Changes to a helical minibinder against the arginine repressor

The target is the arginine repressor from Pseudomonadota, and its sequence may cover only one domain.

Target sequence: MHIIDMPAEAEIRRKRQDAILAIIQARSVTSQTQLAALLRARGLDATQSSVSRDLKALGVIKLDAGYAPADNASRATERELSLLGEFVREIDTAGANLTVVKTAIGAAQRVAVYLDRTDWPEIVGTLSGDDSIFIATRNASAQRRLVAKLRAQLNN

Starting binder sequence: VISSEIRAIIARFRRKARAFRRILKILDKEGNSKDTKRLKRELRRMFRKARRRFRREIREAIRAEQ

This is the structural model for those sequences.
Amino acid sequence: MHIIDMPAEAEIRRKRQDAILAIIQARSVTSQTQLAALLRARGLDATQSSVSRDLKALGVIKLDAGYAPADNASRATERELSLLGEFVREIDTAGANLTVVKTAIGAAQRVAVYLDRTDWPEIVGTLSGDDSIFIATRNASAQRRLVAKLRAQLNN
Amino acid sequence: VISSEIRAIIARFRRKARAFRRILKILDKEGNSKDTKRLKRELRRMFRKARRRFRREIREAIRAEQ
């Protein structure tokens, strides 16, 4: 065995880890089983347990919206900023404490990653679906500030 | 001993459960309009998805420790 010639398992793992990063950055993935299936569809040898080990090795974090790389919050924030203008369709309110963000189908989880990372004090709770995000605020003043912040991000 | 990954999964779901209850209370205060009823149905659908994801993530984390 040569030191330069990596074992086949190590090379397979490296290729799989590179694919994991590409997939989670391009789409919302919330299940290791789903990720393993996406990897196998790309011709990579993947099981749920090998994916689990790879995610730990890569330092991938699990956000409410899905898996995301931990090492590039600034770059992810910049990408999510450009997506807000493209994917957000409507910002609406229900009373003084609920803001509803409507998105293109399948985009809500990407927007939710951005909101999770911004850590805005106005937000006291969120839930997201496929095309909408519900955001709770403490009072009407916080709601107005939240809406202003969201609309400012759309104009980037 | 519960792993840090499993603790994190539980903590994230607890935050979603608190958000669900808070938003439901907000909508209850807004009355029973057709729009409010639609938003409650959507809220419940969102929370059911969060519960299914939570159950899957716990199963996967337990398997990965074996």

All structures and binding changes here are computed from modelled interfaces, not measured.

Round 1 tests Ile23→Tyr and Glu57→Gln, which make for a much worse predicted binder. In the baseline, the best design so far, Ile23 on the first helix packs against target Leu98 and Phe134, and Glu57 on the second forms a salt bridge with target Lys62. The variant has no reliable pose. Tyrosine may crowd the hydrophobic patch, and glutamine gives up the charge.

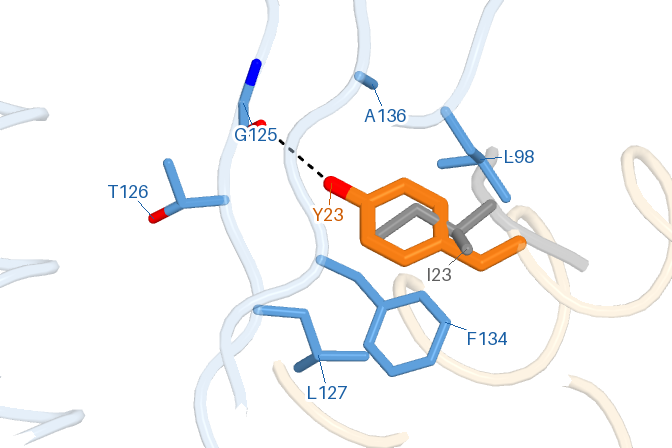
Ile23→Tyr near target Leu98 and Phe134, with the old side chain gray, the new one orange and target residues blue. In every panel, a dashed line is a polar contact in that particular model; a bond that most other predictions lack is treated as absent in the text.

In round 2, with Glu42→Leu and Glu60→Leu, modelled engagement of the target wanes sharply. Leu42 still touches target Phe134 but lacks glutamate's salt bridge to target Lys102 and hydrogen bond to Ser132. Leu60 cannot replace the hydrogen bonds to target Ser31, Gln32 and Gln48. The pose shifts, and binder Lys16 loses a hydrogen bond to target Thr126.

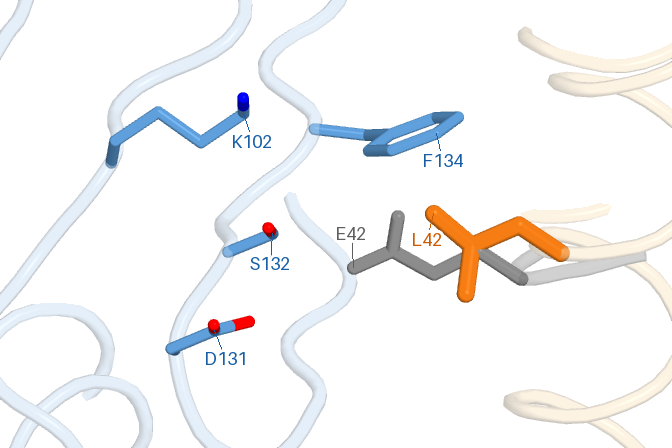
Glu42→Leu near target Lys102, Ser132 and Phe134.

Round 3, Phe20→Ile with Ile23→Leu, is likely a major setback. The original residues cover target Leu127, Leu98 and Phe134, and the variant cannot be placed with confidence. Both replacements are hydrophobic, which suggests that shape matters here as well.

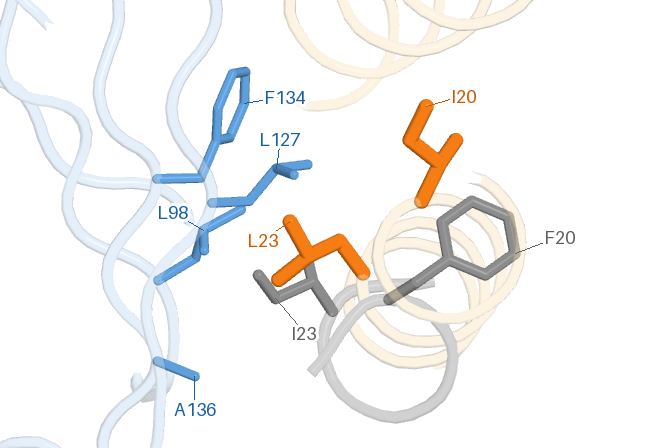
Phe20→Ile and Ile23→Leu near target Leu98, Leu127 and Phe134.

In round 4, Lys16→Tyr and Ala19→Asn are expected to leave affinity about the same. Tyr16 gives up lysine's salt bridge to target Asp64 and hydrogen bonds to Thr126, but keeps contact with Leu127 and bonds to the Ser128 backbone. Asn19 adds a hydrogen bond to the backbone of target Thr126. The new bonds along this strand may offset the losses. The starting design remains the baseline.

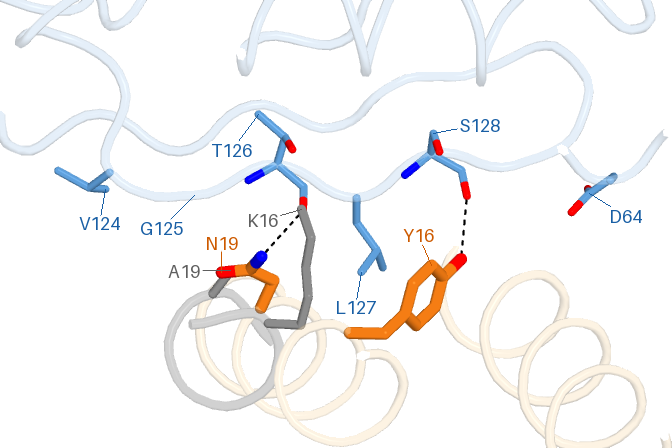
Lys16→Tyr and Ala19→Asn near target Asp64, Thr126, Leu127 and Ser128.

With Glu5→Arg and Glu30→Gln in round 5, predicted binding goes up. Glu30 only grazes target Ala94 and Gly95, whereas Gln30 hydrogen bonds to the Ala94 backbone, plausibly because its amide can donate a bond where a carboxylate cannot. Glu5 brushes target Gln32 and Lys56, and Arg5 has no stable partner. The pose also shifts, so the gain cannot be assigned to one change. Both are carried forward in the new baseline.

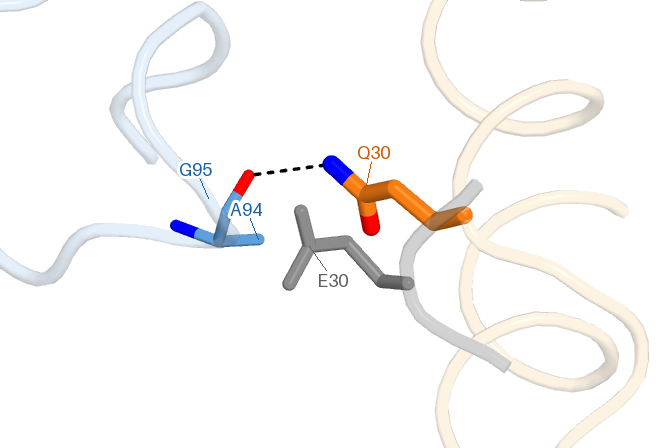
Glu30→Gln near target Ala94 and Gly95.

Round 6 brings Leu27→Phe and Ala50→Gly, giving a far worse predicted binder with no dependable pose. Leu27 rests on target Leu98, where a ring may be too bulky. Ala50 has no steady target contact, but glycine could weaken the second helix.

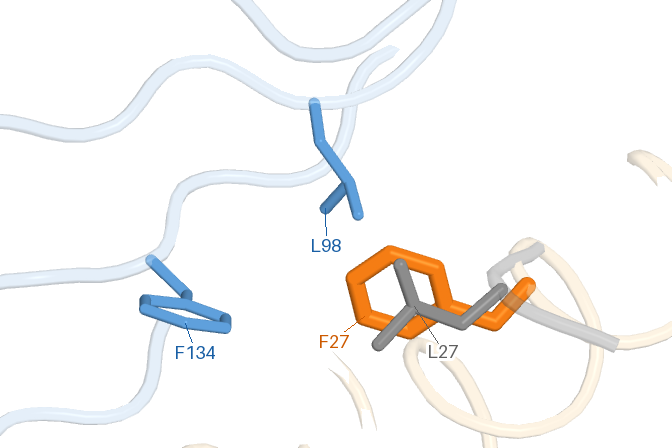
Leu27→Phe near target Leu98 and Phe134.

In round 7, with Ala19→Leu and Phe20→Tyr, computed engagement wanes. Leu19 extends alanine's contact with target Gly125 to Thr126 and Leu127, but Tyr20 all but leaves Leu127, and binder Lys16 loses a hydrogen bond to target Thr126. The larger residue at 19 may displace its neighbors, or the added hydroxyl may suit the nonpolar surface poorly.

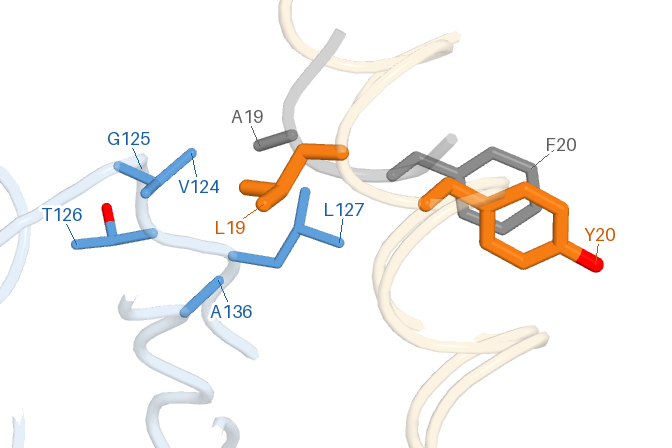
Ala19→Leu and Phe20→Tyr near target Gly125, Thr126 and Leu127.

Round 8, Phe20→Ile with Leu43→Ile, is predicted to be a large setback. Phe20 and Leu43 lie against target Leu127 and Phe134 respectively, and no trustworthy pose emerges without them. Isoleucine branches close to the backbone, which may fit these helical positions less well.

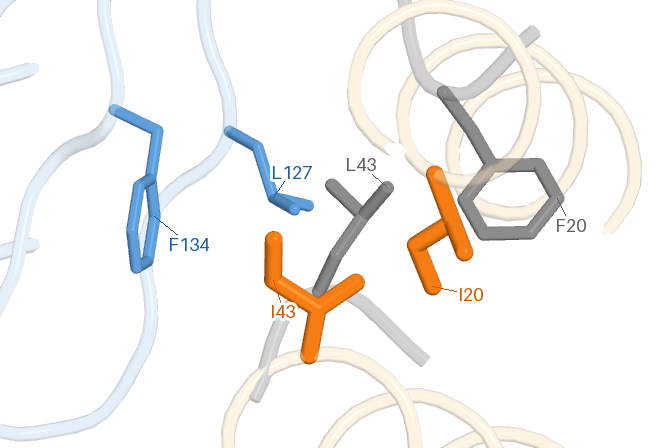
Phe20→Ile and Leu43→Ile near target Leu127 and Phe134.

In round 9, Gln30→Tyr and Phe47→Met are expected to lower affinity greatly. The first removes the amide that bonds to the backbone of target Ala94. Phe47 has no steady target contact, though it may support the packing between the binder's helices. The variant's placement is too uncertain to tell these explanations apart.

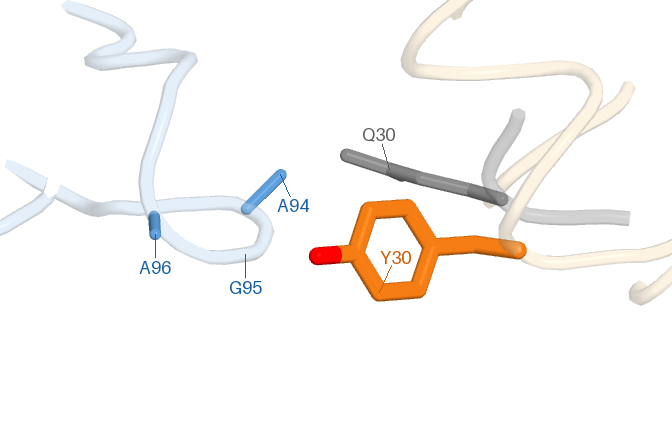
Gln30→Tyr near target Ala94, Gly95 and Ala96.

With Ile23→Met and Glu42→Thr in round 10, predicted binding drops steeply. Met23 keeps target Leu98 and Phe134 and also reaches Thr126, Leu127, Ile135 and Ala136. However, Thr42 lacks the hydrogen bond to target Ser132, binder Met46 loses contact with that serine, and binder Lys16 loses its hydrogen bonds to target Thr126. Broader packing apparently does not make up for these losses.

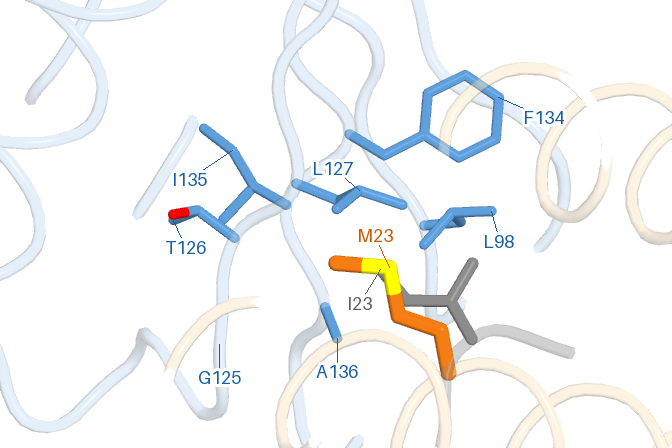
Ile23→Met near target Leu98, Thr126, Leu127 and Phe134.

Round 11 pairs Phe20→Leu with Leu39→Ile, making a much poorer predicted binder. The changes alter the contacts with target Leu127 and Phe134 respectively, and the model settles on no clear pose. A smaller side chain at 20 and different branching at 39 may each loosen the fit.

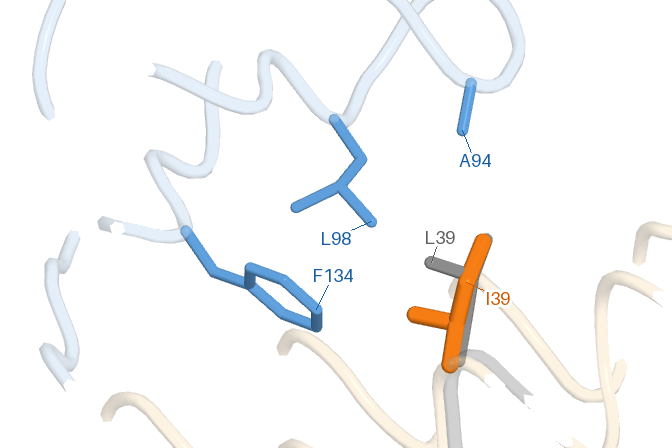
Leu39→Ile near target Ala94, Leu98 and Phe134.

In round 12, with Ile23→Val and Met46→Leu, modelled engagement falls off sharply. Met46 lies across target Leu127, Ser128, Gly129, Ser132 and Phe134, a surface that its long, flexible chain may follow better than leucine can. Valine shortens the side chain facing target Leu98 and Phe134. No reliable pose is available to confirm either effect.

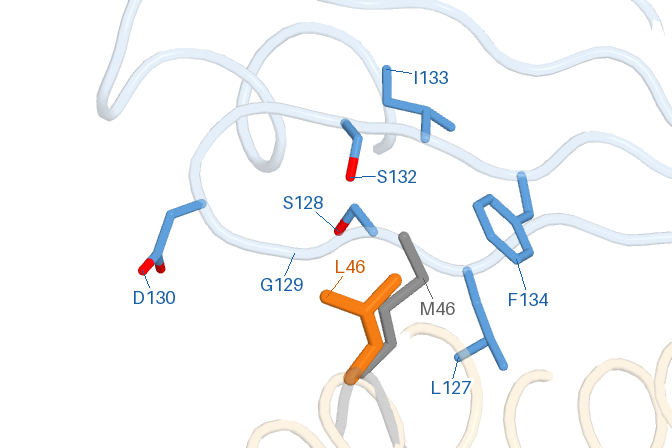
Met46→Leu near target Leu127, Ser128, Gly129, Ser132 and Phe134.

Round 13, Phe20→Leu with Glu42→Leu, is likely a severe setback. It removes both the ring on target Leu127 and the carboxylate that bonds to target Ser132, and the pose becomes uncertain. Each change has appeared before, but neither alone.

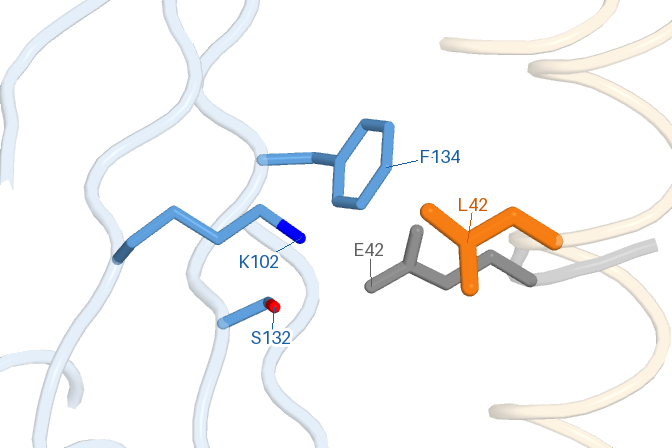
Glu42→Leu near target Lys102, Ser132 and Phe134.

In round 14, Arg22→Ala and Glu42→Asp are expected to reduce affinity substantially. Ala22 loses arginine's packing against target Val124 and Ala136. Asp42 keeps the negative charge, yet makes no hydrogen bond to target Ser132 and hardly reaches Phe134. Both side chains appear too short for their partners.

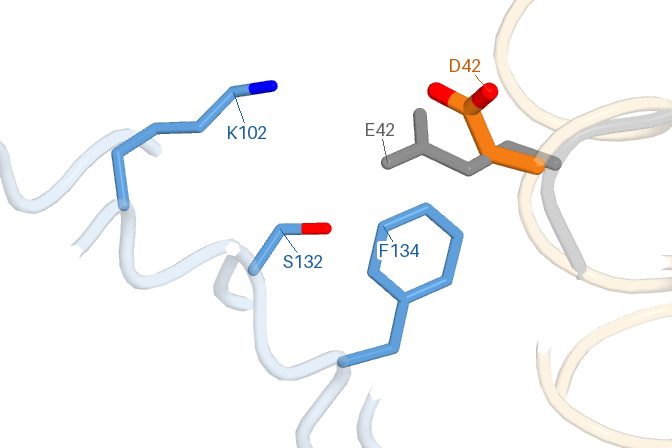
Glu42→Asp near target Lys102, Ser132 and Phe134.

With Ile26→Val and Leu39→Gly in round 15, computed binding goes down a long way. Val26 retains the contact with target Asn97, but Gly39 has no side chain to press against target Phe134. The pose shifts, and binder Lys16 trades its salt bridge to target Asp116 and hydrogen bonds to Thr126 for a bond to the Ser128 backbone. A gap at 39 could explain the movement.

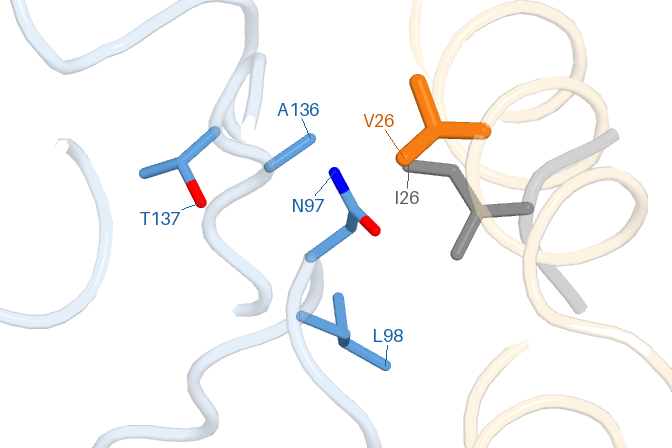
Ile26→Val near target Asn97, Leu98 and Ala136.

Round 16 combines Phe20→Gln and Leu43→Ile into a far weaker predicted binder. In a shifted pose, Ile43 keeps target Phe134 and adds Leu127, while polar Gln20 scarcely meets Leu127 and binder Met46 loses target Ser132. Since position 43 still packs, the missing ring at 20 is the more plausible cause.

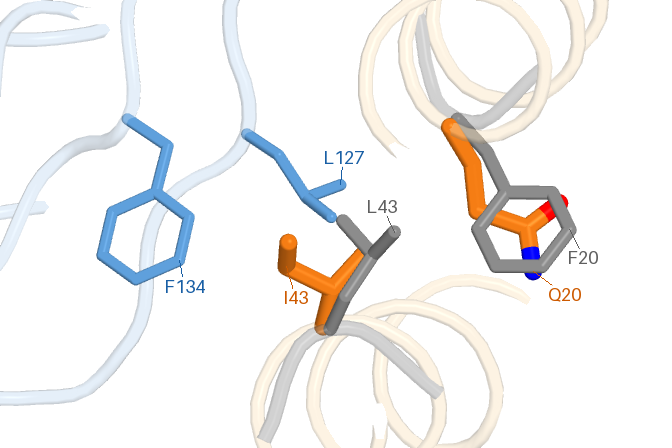
Phe20→Gln and Leu43→Ile near target Leu127 and Phe134.

In round 17, with Phe20→Ile and Lys49→Ile, predicted engagement declines heavily. The ring on target Leu127 is again removed, this time along with the charge that pairs Lys49 with target Asp130. The variant cannot be placed reliably, as with every design carrying Ile20.

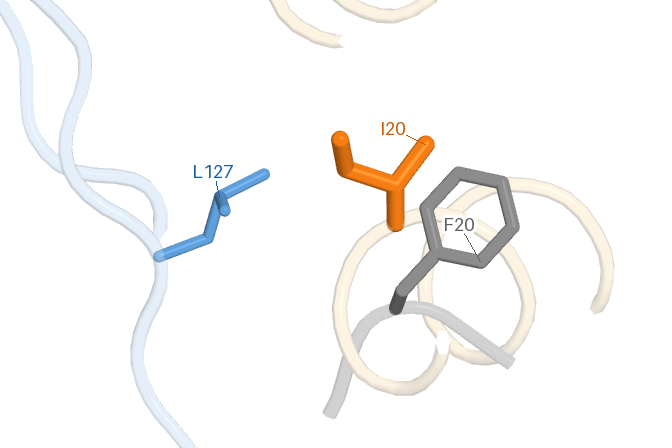
Phe20→Ile near target Leu127.

Round 18, Leu39→Asp with Glu42→Pro, is likely a large step backward. Both original residues pack against target Phe134. Aspartate brings a charge to that nonpolar ring, while proline cannot bond to target Ser132 and probably distorts the second helix. No credible pose results.

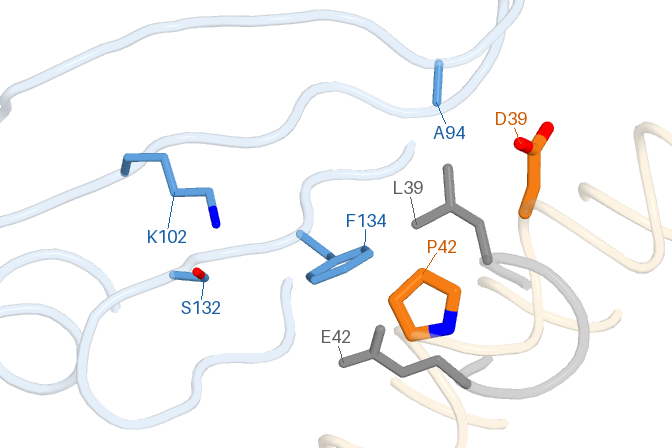
Leu39→Asp and Glu42→Pro near target Lys102, Ser132 and Phe134.

In round 19, Arg12→Tyr and Ala64→Asp are expected to raise affinity. Neither original residue has a steady target contact in the baseline. Tyr12 packs against target Ile61, Leu63 and Val113, a nonpolar cluster suited to a ring, and binder Asp64 hydrogen bonds to target Gln32. Binder Ser3 and Arg5 also gain contacts with target Lys56, and binder Ala8 with target Gly59. The interface thus spreads, though the two changes cannot be credited separately. Both are kept.

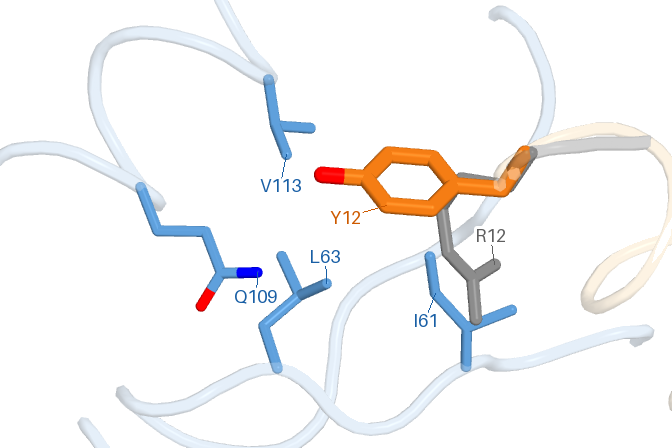
Arg12→Tyr near target Ile61, Leu63, Gln109 and Val113.

The best design overall carries Glu5→Arg, Arg12→Tyr, Glu30→Gln and Ala64→Asp. It has a confidently modelled interface and is predicted to bind better than the starting design.

Final binder sequence: VISSRIRAIIAYFRRKARAFRRILKILDKQGNSKDTKRLKRELRRMFRKARRRFRREIREAIRDEQ

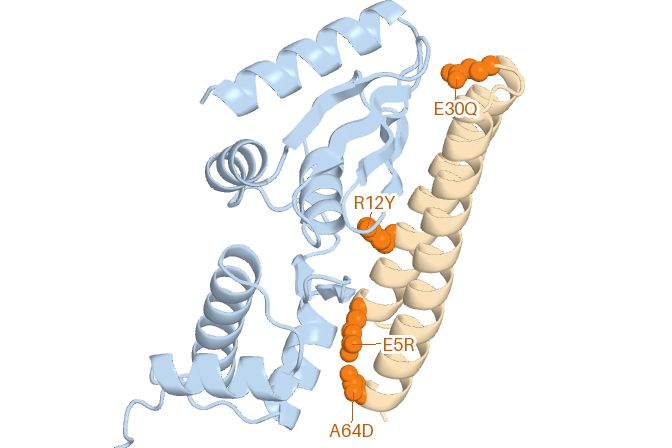
The final complex, with the target pale blue, the binder pale orange and the side chains that differ from the start as orange spheres.

The predictions favor a closely fitted hydrophobic core over target Leu98, Leu127 and Phe134, supplied by binder Phe20, Ile23, Leu27, Leu39, Leu43 and Met46. Every variant that alters this core fares worse, even with conservative replacements, although changes always come in pairs and individual costs remain uncertain. The evidence recurs most often for the aromatic ring at 20 and the isoleucine at 23.

Around the core, the predictions favor polar side chains with enough reach: binder Glu42 for target Ser132, Lys49 for target Asp130, and Lys16 for target Thr126 and Asp116, with Tyr16 and Asn19 together a comparable alternative. The gains come at the margins, in designs with an amide at 30 for the backbone of target Ala94, an aromatic at 12 for target Ile61, Leu63 and Val113, and an acid at 64 for target Gln32. The predictions argue against resizing or adding polarity to the core, shortening Glu42 or making it nonpolar, and putting glycine or proline in the second helix.